How does a helical binder hold a surface on which hydrophobic side chains are interleaved with amides, hydroxyls and charges? It has to cover the nonpolar patches without leaving the polar groups beside them cut off from water and short of partners. That is the problem posed by our target, an archaeal Activator of Hsp90 ATPase homologue 1/2-like C-terminal domain-containing protein, at a site spanning strands, helices and loops.

Target sequence: MDPRILRKEVITSALIADVWTIWTTPEGITSFLAPKANIKLEVQGPYEIFFDPEAPLGFRGTEGCKLLGFDPMKILSAEWKAPPEFPNVRRQNTRVDIYFERVEALSKVRVEHSAWQEGEEWDAAYEFFDRAWDLDLARMQQRLSSGPIDWRKPYVPAWHRLHEQRIRDHVPVETPKQRLQ

Starting minibinder, 75 residues: GLTPAEERRRRKRIRLAIELFESQAKSNFILSANPYDNARAAKASQEDLAEAISQYLSKLGEITKAFLDRLAATP

This is the structural model for those sequences.
Amino acid sequence: MDPRILRKEVITSALIADVWTIWTTPEGITSFLAPKANIKLEVQGPYEIFFDPEAPLGFRGTEGCKLLGFDPMKILSAEWKAPPEFPNVRRQNTRVDIYFERVEALSKVRVEHSAWQEGEEWDAAYEFFDRAWDLDLARMQQRLSSGPIDWRKPYVPAWHRLHEQRIRDHVPVETPKQRLQ
Amino acid sequence: GLTPAEERRRRKRIRLAIELFESQAKSNFILSANPYDNARAAKASQEDLAEAISQYLSKLGEITKAFLDRLAATP
């Protein structure tokens, strides 16, 4: 068993079927997580999320990631990929398992991100995803309570915001300028 | 008094209501601490900011009440 697993949990009053739908359809994913997506709900079907669709091909998001398996409204398992600022981590897929549970009239969503390797770049990627999942799940909560995110309005991915902050503070950028989750 | 089973269910429902409130409050904090949203908020008047906070609190109350109403409607 992988000793390092990134875990996040949120609870929502949304119906479990609605929560399932926003994670398993292109329309659902693009309503809270990223501007574009290519998803088919089939084992080994594409589960590609394009956080930066204007970037060059191969640097847009999770190109090549596939669904590993699913049980409707219970679990979704997919490959995941780090942003281009972590090039060695990005060459290897990680794994995300999303658990859905109905508890009384509420829905719990638990994310488990696994298959981490050892190394400084892997540690940096883990810290990035620790913050990125907090933001992504907060956006999920907002979507489920208030409706889809309007991508026409200005939107800056978390990695881009961290990069801009470091430039403003005159601190050298530790990672390449790339768009993020 | 409540039976032991009714007391266990009441404690579970209270715990779930607290969890829902905390989850929604955490998400709002994360979104409001977002540097992009903070930069946009810095251009808002104090009245606009107060209105945004008021709307957030009202929405959170609605979500929490809807949950409690659903619990009251289920055995």

All structures and binding effects here are model predictions, and experiments might show otherwise. Each variant is compared with its parent, the best design so far, and mutations always refer to the binder.

At the start, the binder's first helix makes most of the contacts. Its K12 and E19 form salt bridges with target E104 and K108, its L16 and L20 rest on the target's strands, and its S27, I30 and L31 lie along a target helix. Between these patches, binder S23 and Q24 make hydrogen bonds.

## Variant 1: L20H+L31D

The L20H+L31D variant, set against the parent, is predicted to be a weaker binder. In the parent, binder L20 sits against target I11, T12 and L106, while binder L31 covers target A138 and Q142. The variant cannot be placed reliably on the target. Polar side chains cost more to remove from water than leucine does, which may explain the loss, but we cannot divide the blame between the mutations. We keep the starting design.

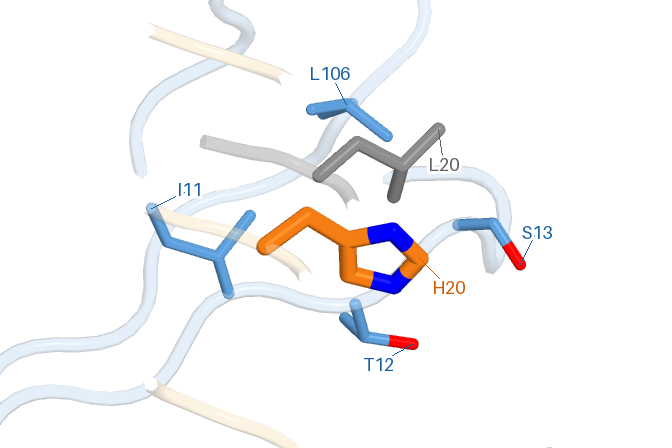
L20H beside target I11, T12, S13 and L106, with the old side chain gray, the new one orange and target residues blue. In every panel, a dashed line is a polar contact in that particular model; only those that persist from model to model count as bonds in the text.

## Variant 2: L71F

Let's talk about L71F. It is predicted to help binding. Binder L71, on the second helix, only grazes target E104 and A105, and the phenylalanine has no consistent target contact at all. The binder shifts, and its F67 loses contact with target L106. These contacts do not explain the gain. L71F is carried forward.

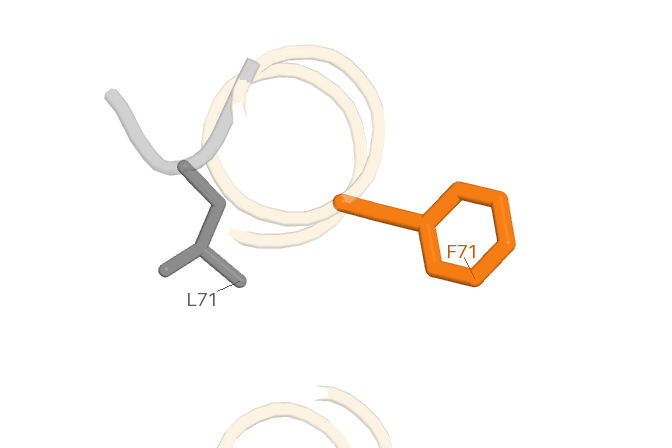
L71F, with the old binder laid onto the new pose and no target residue near enough to draw.

## Variant 3: K12R+L31F

K12R+L31F on the target: a large predicted impairment. Binder K12 pairs with target E104 in the parent, and binder L31 now lies against target A138, R139 and Q142. No dependable bound arrangement emerges for the variant. Arginine keeps the charge and phenylalanine the hydrophobicity, so altered shape at either position is a plausible cause. The parent stays.

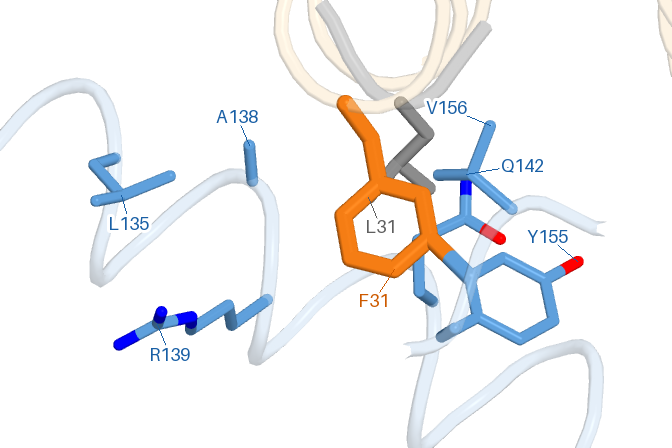
L31F among target L135, A138, R139, Q142, Y155 and V156.

## Variant 4: S23A+Q24H

With S23A+Q24H in place, the binder is expected to underperform the parent. Binder S23 hydrogen-bonds to the backbone of target I11 and to target Q141, linking a strand to a helix, whereas binder Q24 only brushes that glutamine. The variant's placement is uncertain. Alanine lacks the serine hydroxyl, an obvious suspect, although the histidine may contribute. Neither mutation is kept.

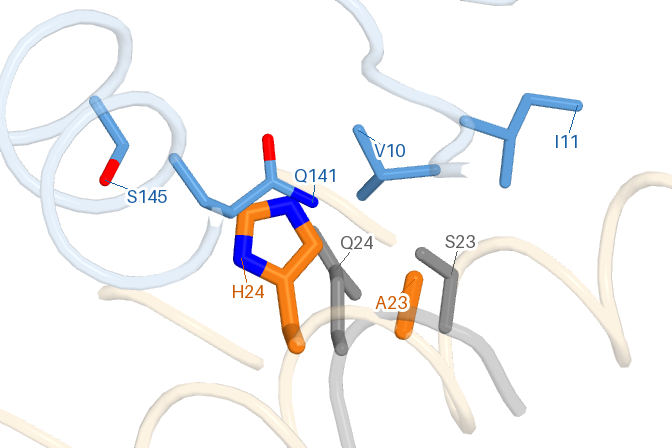
S23A+Q24H near target V10, I11, Q141 and S145.

## Variant 5: L20R

Set against the parent, L20R is a much weaker binder in the prediction. The leucine's seat on target I11, T12 and L106 gives way to no well-defined complex. This mutation comes alone, so position 20 is responsible. We can infer that this largely nonpolar patch suits an aliphatic side chain better than a polar or charged one, which also fits the earlier histidine variant. Leucine stays.

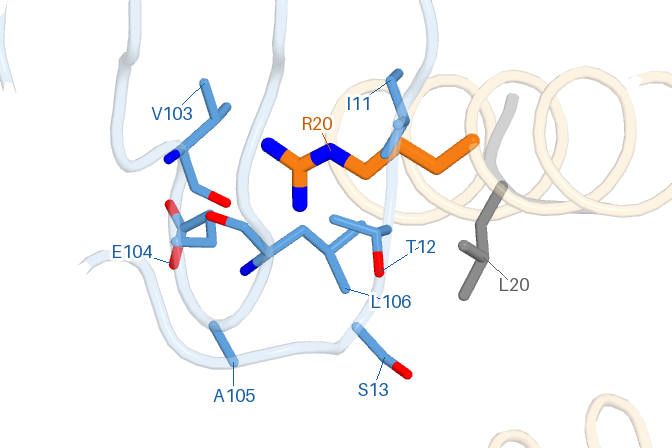
L20R laid onto the earlier design's pose, with target residues including I11, T12, V103 and L106.

## Variant 6: S23L

Let's talk about S23L. It badly hurts predicted binding. Leucine cannot reproduce the serine's side-chain hydrogen bonds to the target's I11 backbone and Q141, and the variant finds no convincing position. A branched hydrocarbon here probably crowds those polar groups while offering them no partner. We retain the serine.

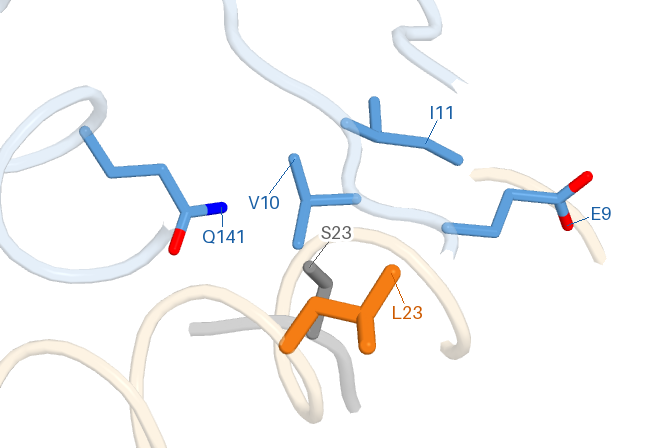
S23L beside target E9, V10, I11 and Q141.

## Variant 7: L16I+S23F

For L16I+S23F, the prediction is a severe impairment. In the parent, binder L16 leans on target V103 and E104, and binder S23 bridges target I11 and Q141. The variant's complex is too uncertain to read. Phenylalanine presumably repeats leucine's problem at position 23, adding bulk and removing the hydroxyl, but the effect of isoleucine at 16 cannot be separated out. Both are dropped.

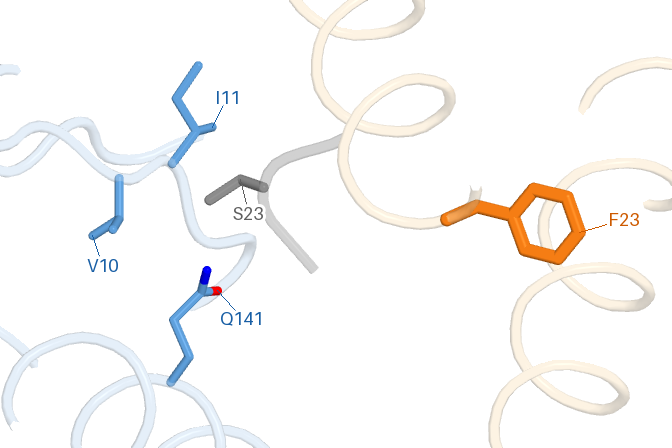
S23F laid onto the earlier design's pose, near target V10, I11 and Q141.

## Variant 8: R13L+P35Q

With R13L+P35Q in place, the binder is predicted to outbind the parent by a wide margin. Binder R13 hardly reaches target E104, whereas leucine settles against it. Farther along the first helix, P35 has no regular partner, and glutamine lightly meets target Y155.

The binder also shifts. Its R9 gains a salt bridge to target E104, its N34 meets target L135, and its N38 hydrogen-bonds to the backbone of target Y155. Proline lacks the backbone NH that a helix uses for hydrogen bonding, so replacing it may let this stretch lie better on the target. Neither mutation is tested alone, however, and both go forward.

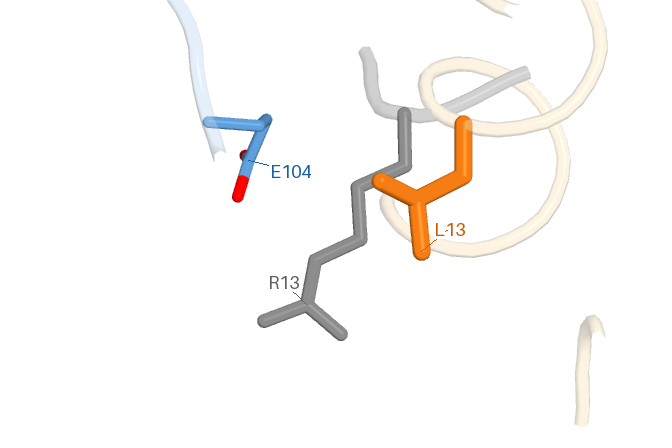
R13L next to target E104.

## Variant 9: N34S

The N34S variant is computed to bind about as well as its parent. Asparagine contacts target L135, while serine contacts target P157 instead. One small polar residue seems able to stand in for another here, trading one contact for the next. The parent is unchanged.

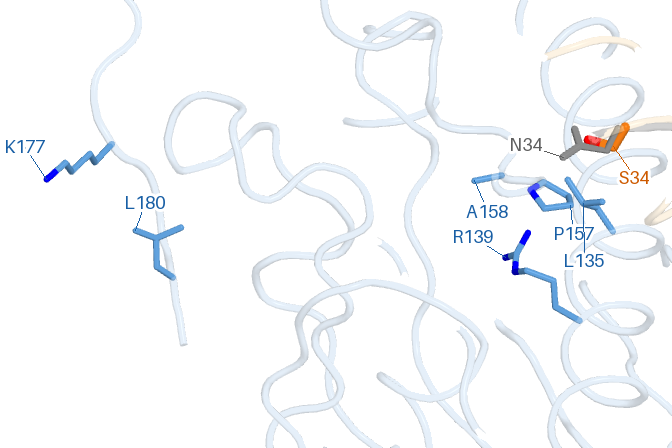
N34S with target residues including L135, R139 and P157.

## Variant 10: I30Y+A44D

Consider I30Y+A44D, which sharply reduces modelled binding. Binder I30 fits against D134, L135 and A138 on the target helix, and A44, in the binder's loop, rests on target Y155. The variant has no trustworthy placement. Tyrosine may be too large for the first site, or aspartate may be costly to bury against an aromatic ring, or both. We keep neither.

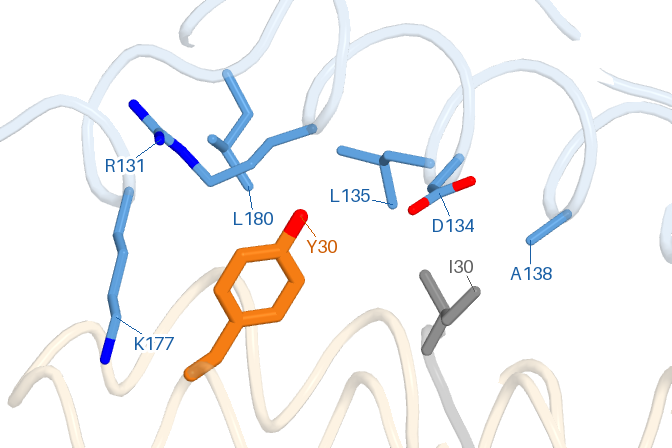
I30Y laid onto the earlier design's pose, with target residues including R131, D134, L135 and A138.

## Variant 11: Q24T

Q24T on the target: a predicted wash. The glutamine skims target Q141, and threonine skims both I11 and Q141. Neither engages firmly, which probably explains why this exchange is tolerated right beside the sensitive binder S23. The parent stands.

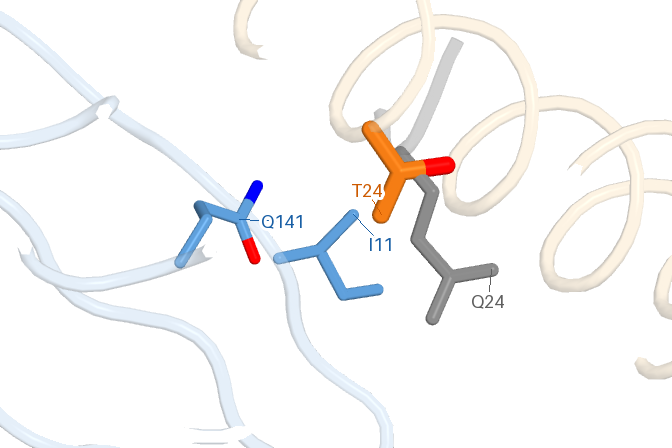
Q24T near target I11 and Q141.

## Variant 12: N34L+Q35I

With N34L+Q35I, the binder is expected to fall far short of the parent. Leucine keeps the asparagine's contact with target L135 and adds P157 and L162, while isoleucine, like glutamine, only grazes target Y155. Elsewhere, binder Q24 gains a hydrogen bond to target Q141, and binder K26 pairs with target D134 but also approaches the like-charged target K8.

That repulsion aside, the contacts look richer and do not account for so large a loss. The pair is not carried forward.

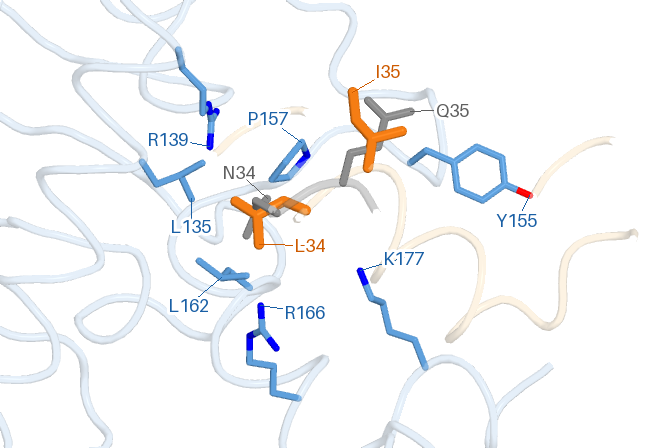
N34L+Q35I with target residues including L135, Y155, P157 and L162.

## Variant 13: Q35M

The Q35M variant, set against the parent, is a far weaker predicted binder. Methionine lies more fully on target Y155 than glutamine does. Binder Q24 also gains hydrogen bonds to the target's I11 backbone and Q141, and binder A44 reaches target P154.

Again the contacts leave the outcome unexplained. Proline, isoleucine and methionine at 35 all occur in designs that fare worse than their glutamine counterparts, suggesting a preference for the polar amide, though only methionine is tested alone. Glutamine stays.

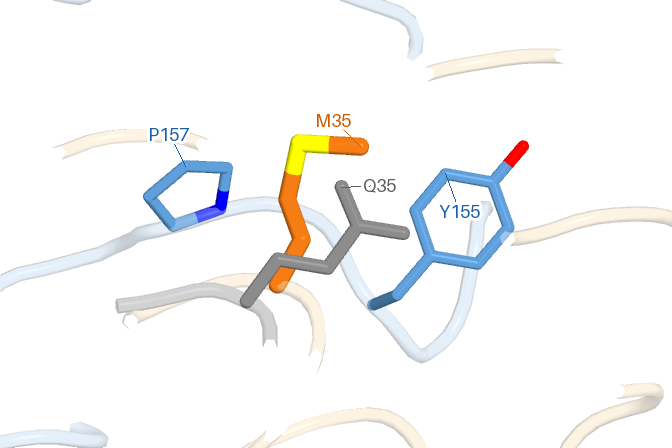
Q35M beside target Y155 and P157.

## Variant 14: S23M

Let's turn to S23M. It hurts predicted binding. Methionine lies against target V10 and I11, but the serine's hydrogen bonds to the I11 backbone and Q141 are gone. Binder E19 also loses its salt bridge to target K108, and binder N38 lets go of target Y155. Every replacement tried at 23, smaller or larger, removes the hydroxyl, so hydrogen bonding is the likeliest common thread. Serine is retained.

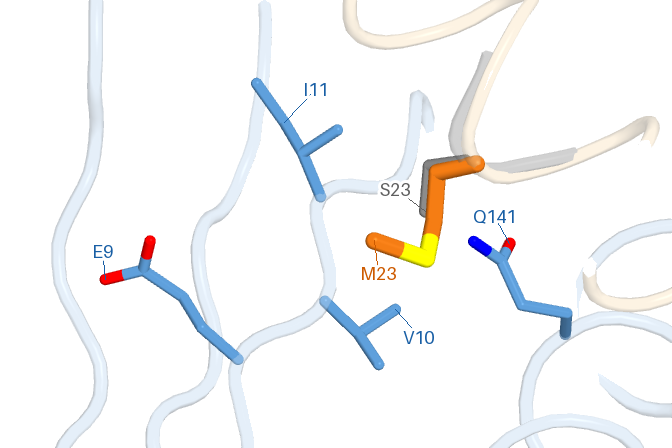
S23M near target E9, V10, I11 and Q141.

## Variant 15: L31Y

L31Y on the target: a predicted improvement. Leucine touches target A138, R139 and Q142; tyrosine keeps the latter two. On the second helix, binder K59 gains a hydrogen bond to target S145. A ring with a polar tip may suit arginine and glutamine neighbours, which combine flat surfaces with polar groups. The earlier phenylalanine came with K12R, so we cannot conclude that the hydroxyl makes the difference. L31Y joins the parent.

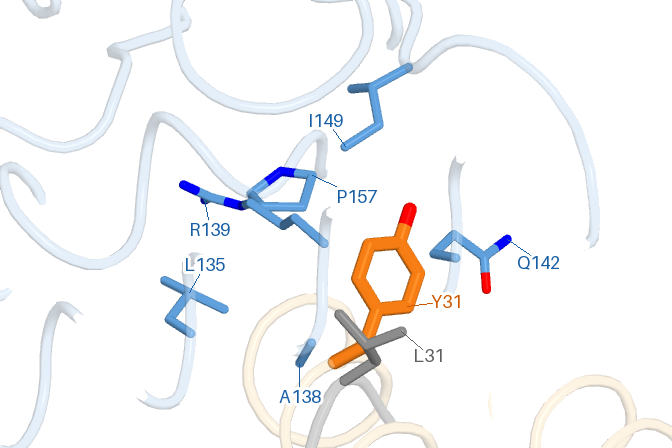
L31Y among target L135, A138, R139, Q142, I149 and P157.

## Variant 16: D37E

With D37E in place, the binder is predicted to match the parent. Aspartate has no lasting target contact, and the longer glutamate just reaches target Q165. Keeping the same charge at the fringe of the interface apparently changes little, and the mutation is not adopted.

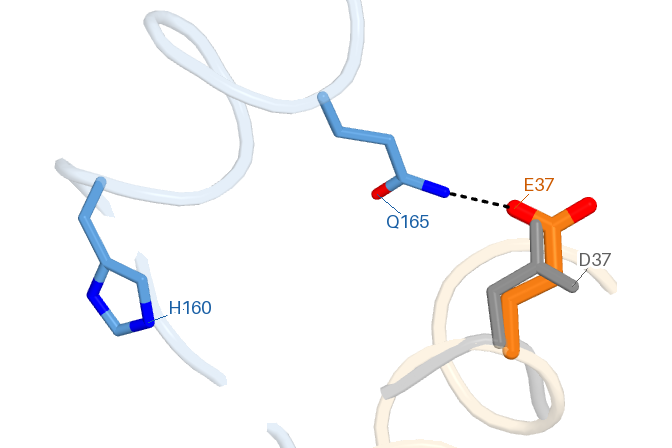
D37E near target H160 and Q165.

## What this target wants

The best design overall is R13L+L31Y+P35Q+L71F, predicted to bind far better than the start.

Its sequence: GLTPAEERRRRKLIRLAIELFESQAKSNFIYSANQYDNARAAKASQEDLAEAISQYLSKLGEITKAFLDRFAATP

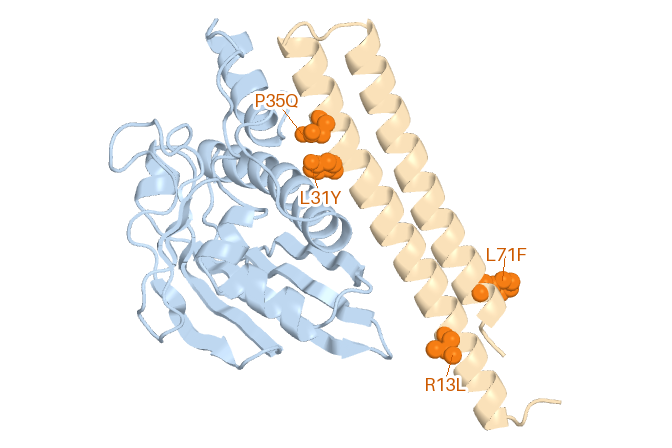
The whole final complex, with the target pale blue, the binder pale orange and side chains that differ from the start as orange spheres.

The predictions favor a long helix with a small hydrogen-bonding residue between two hydrophobic patches. The clearest preferences are serine at binder 23, bridging the target's I11 backbone and Q141, and leucine at 20, covering target I11, T12 and L106. Along the target helix, they favor tyrosine at binder 31 against R139 and Q142 and, less certainly, isoleucine at 30.

Toward one end, binder R9, K12 and E19 complement the charges of target E104 and K108, with binder L13 and L16 packing nearby. Toward the other, glutamine is favored at binder 35, and target Y155 is surrounded by binder N38, A39, A42, A44 and D48. Binder K59 hydrogen-bonds to target S145 and S146, while phenylalanine at binder 71 is favored without a clear contact to explain it. Binder positions 24, 34 and 37 tolerate the modest polar exchanges tried.

The predictions disfavor nonpolar replacements at binder 23, arginine at 20 and methionine at 35. Paired mutations also cast suspicion on extra bulk at 30, acids at 31 or 44, and hydrophobic residues at 34 and 35 together. At this site, added contact does not by itself mean better predicted binding.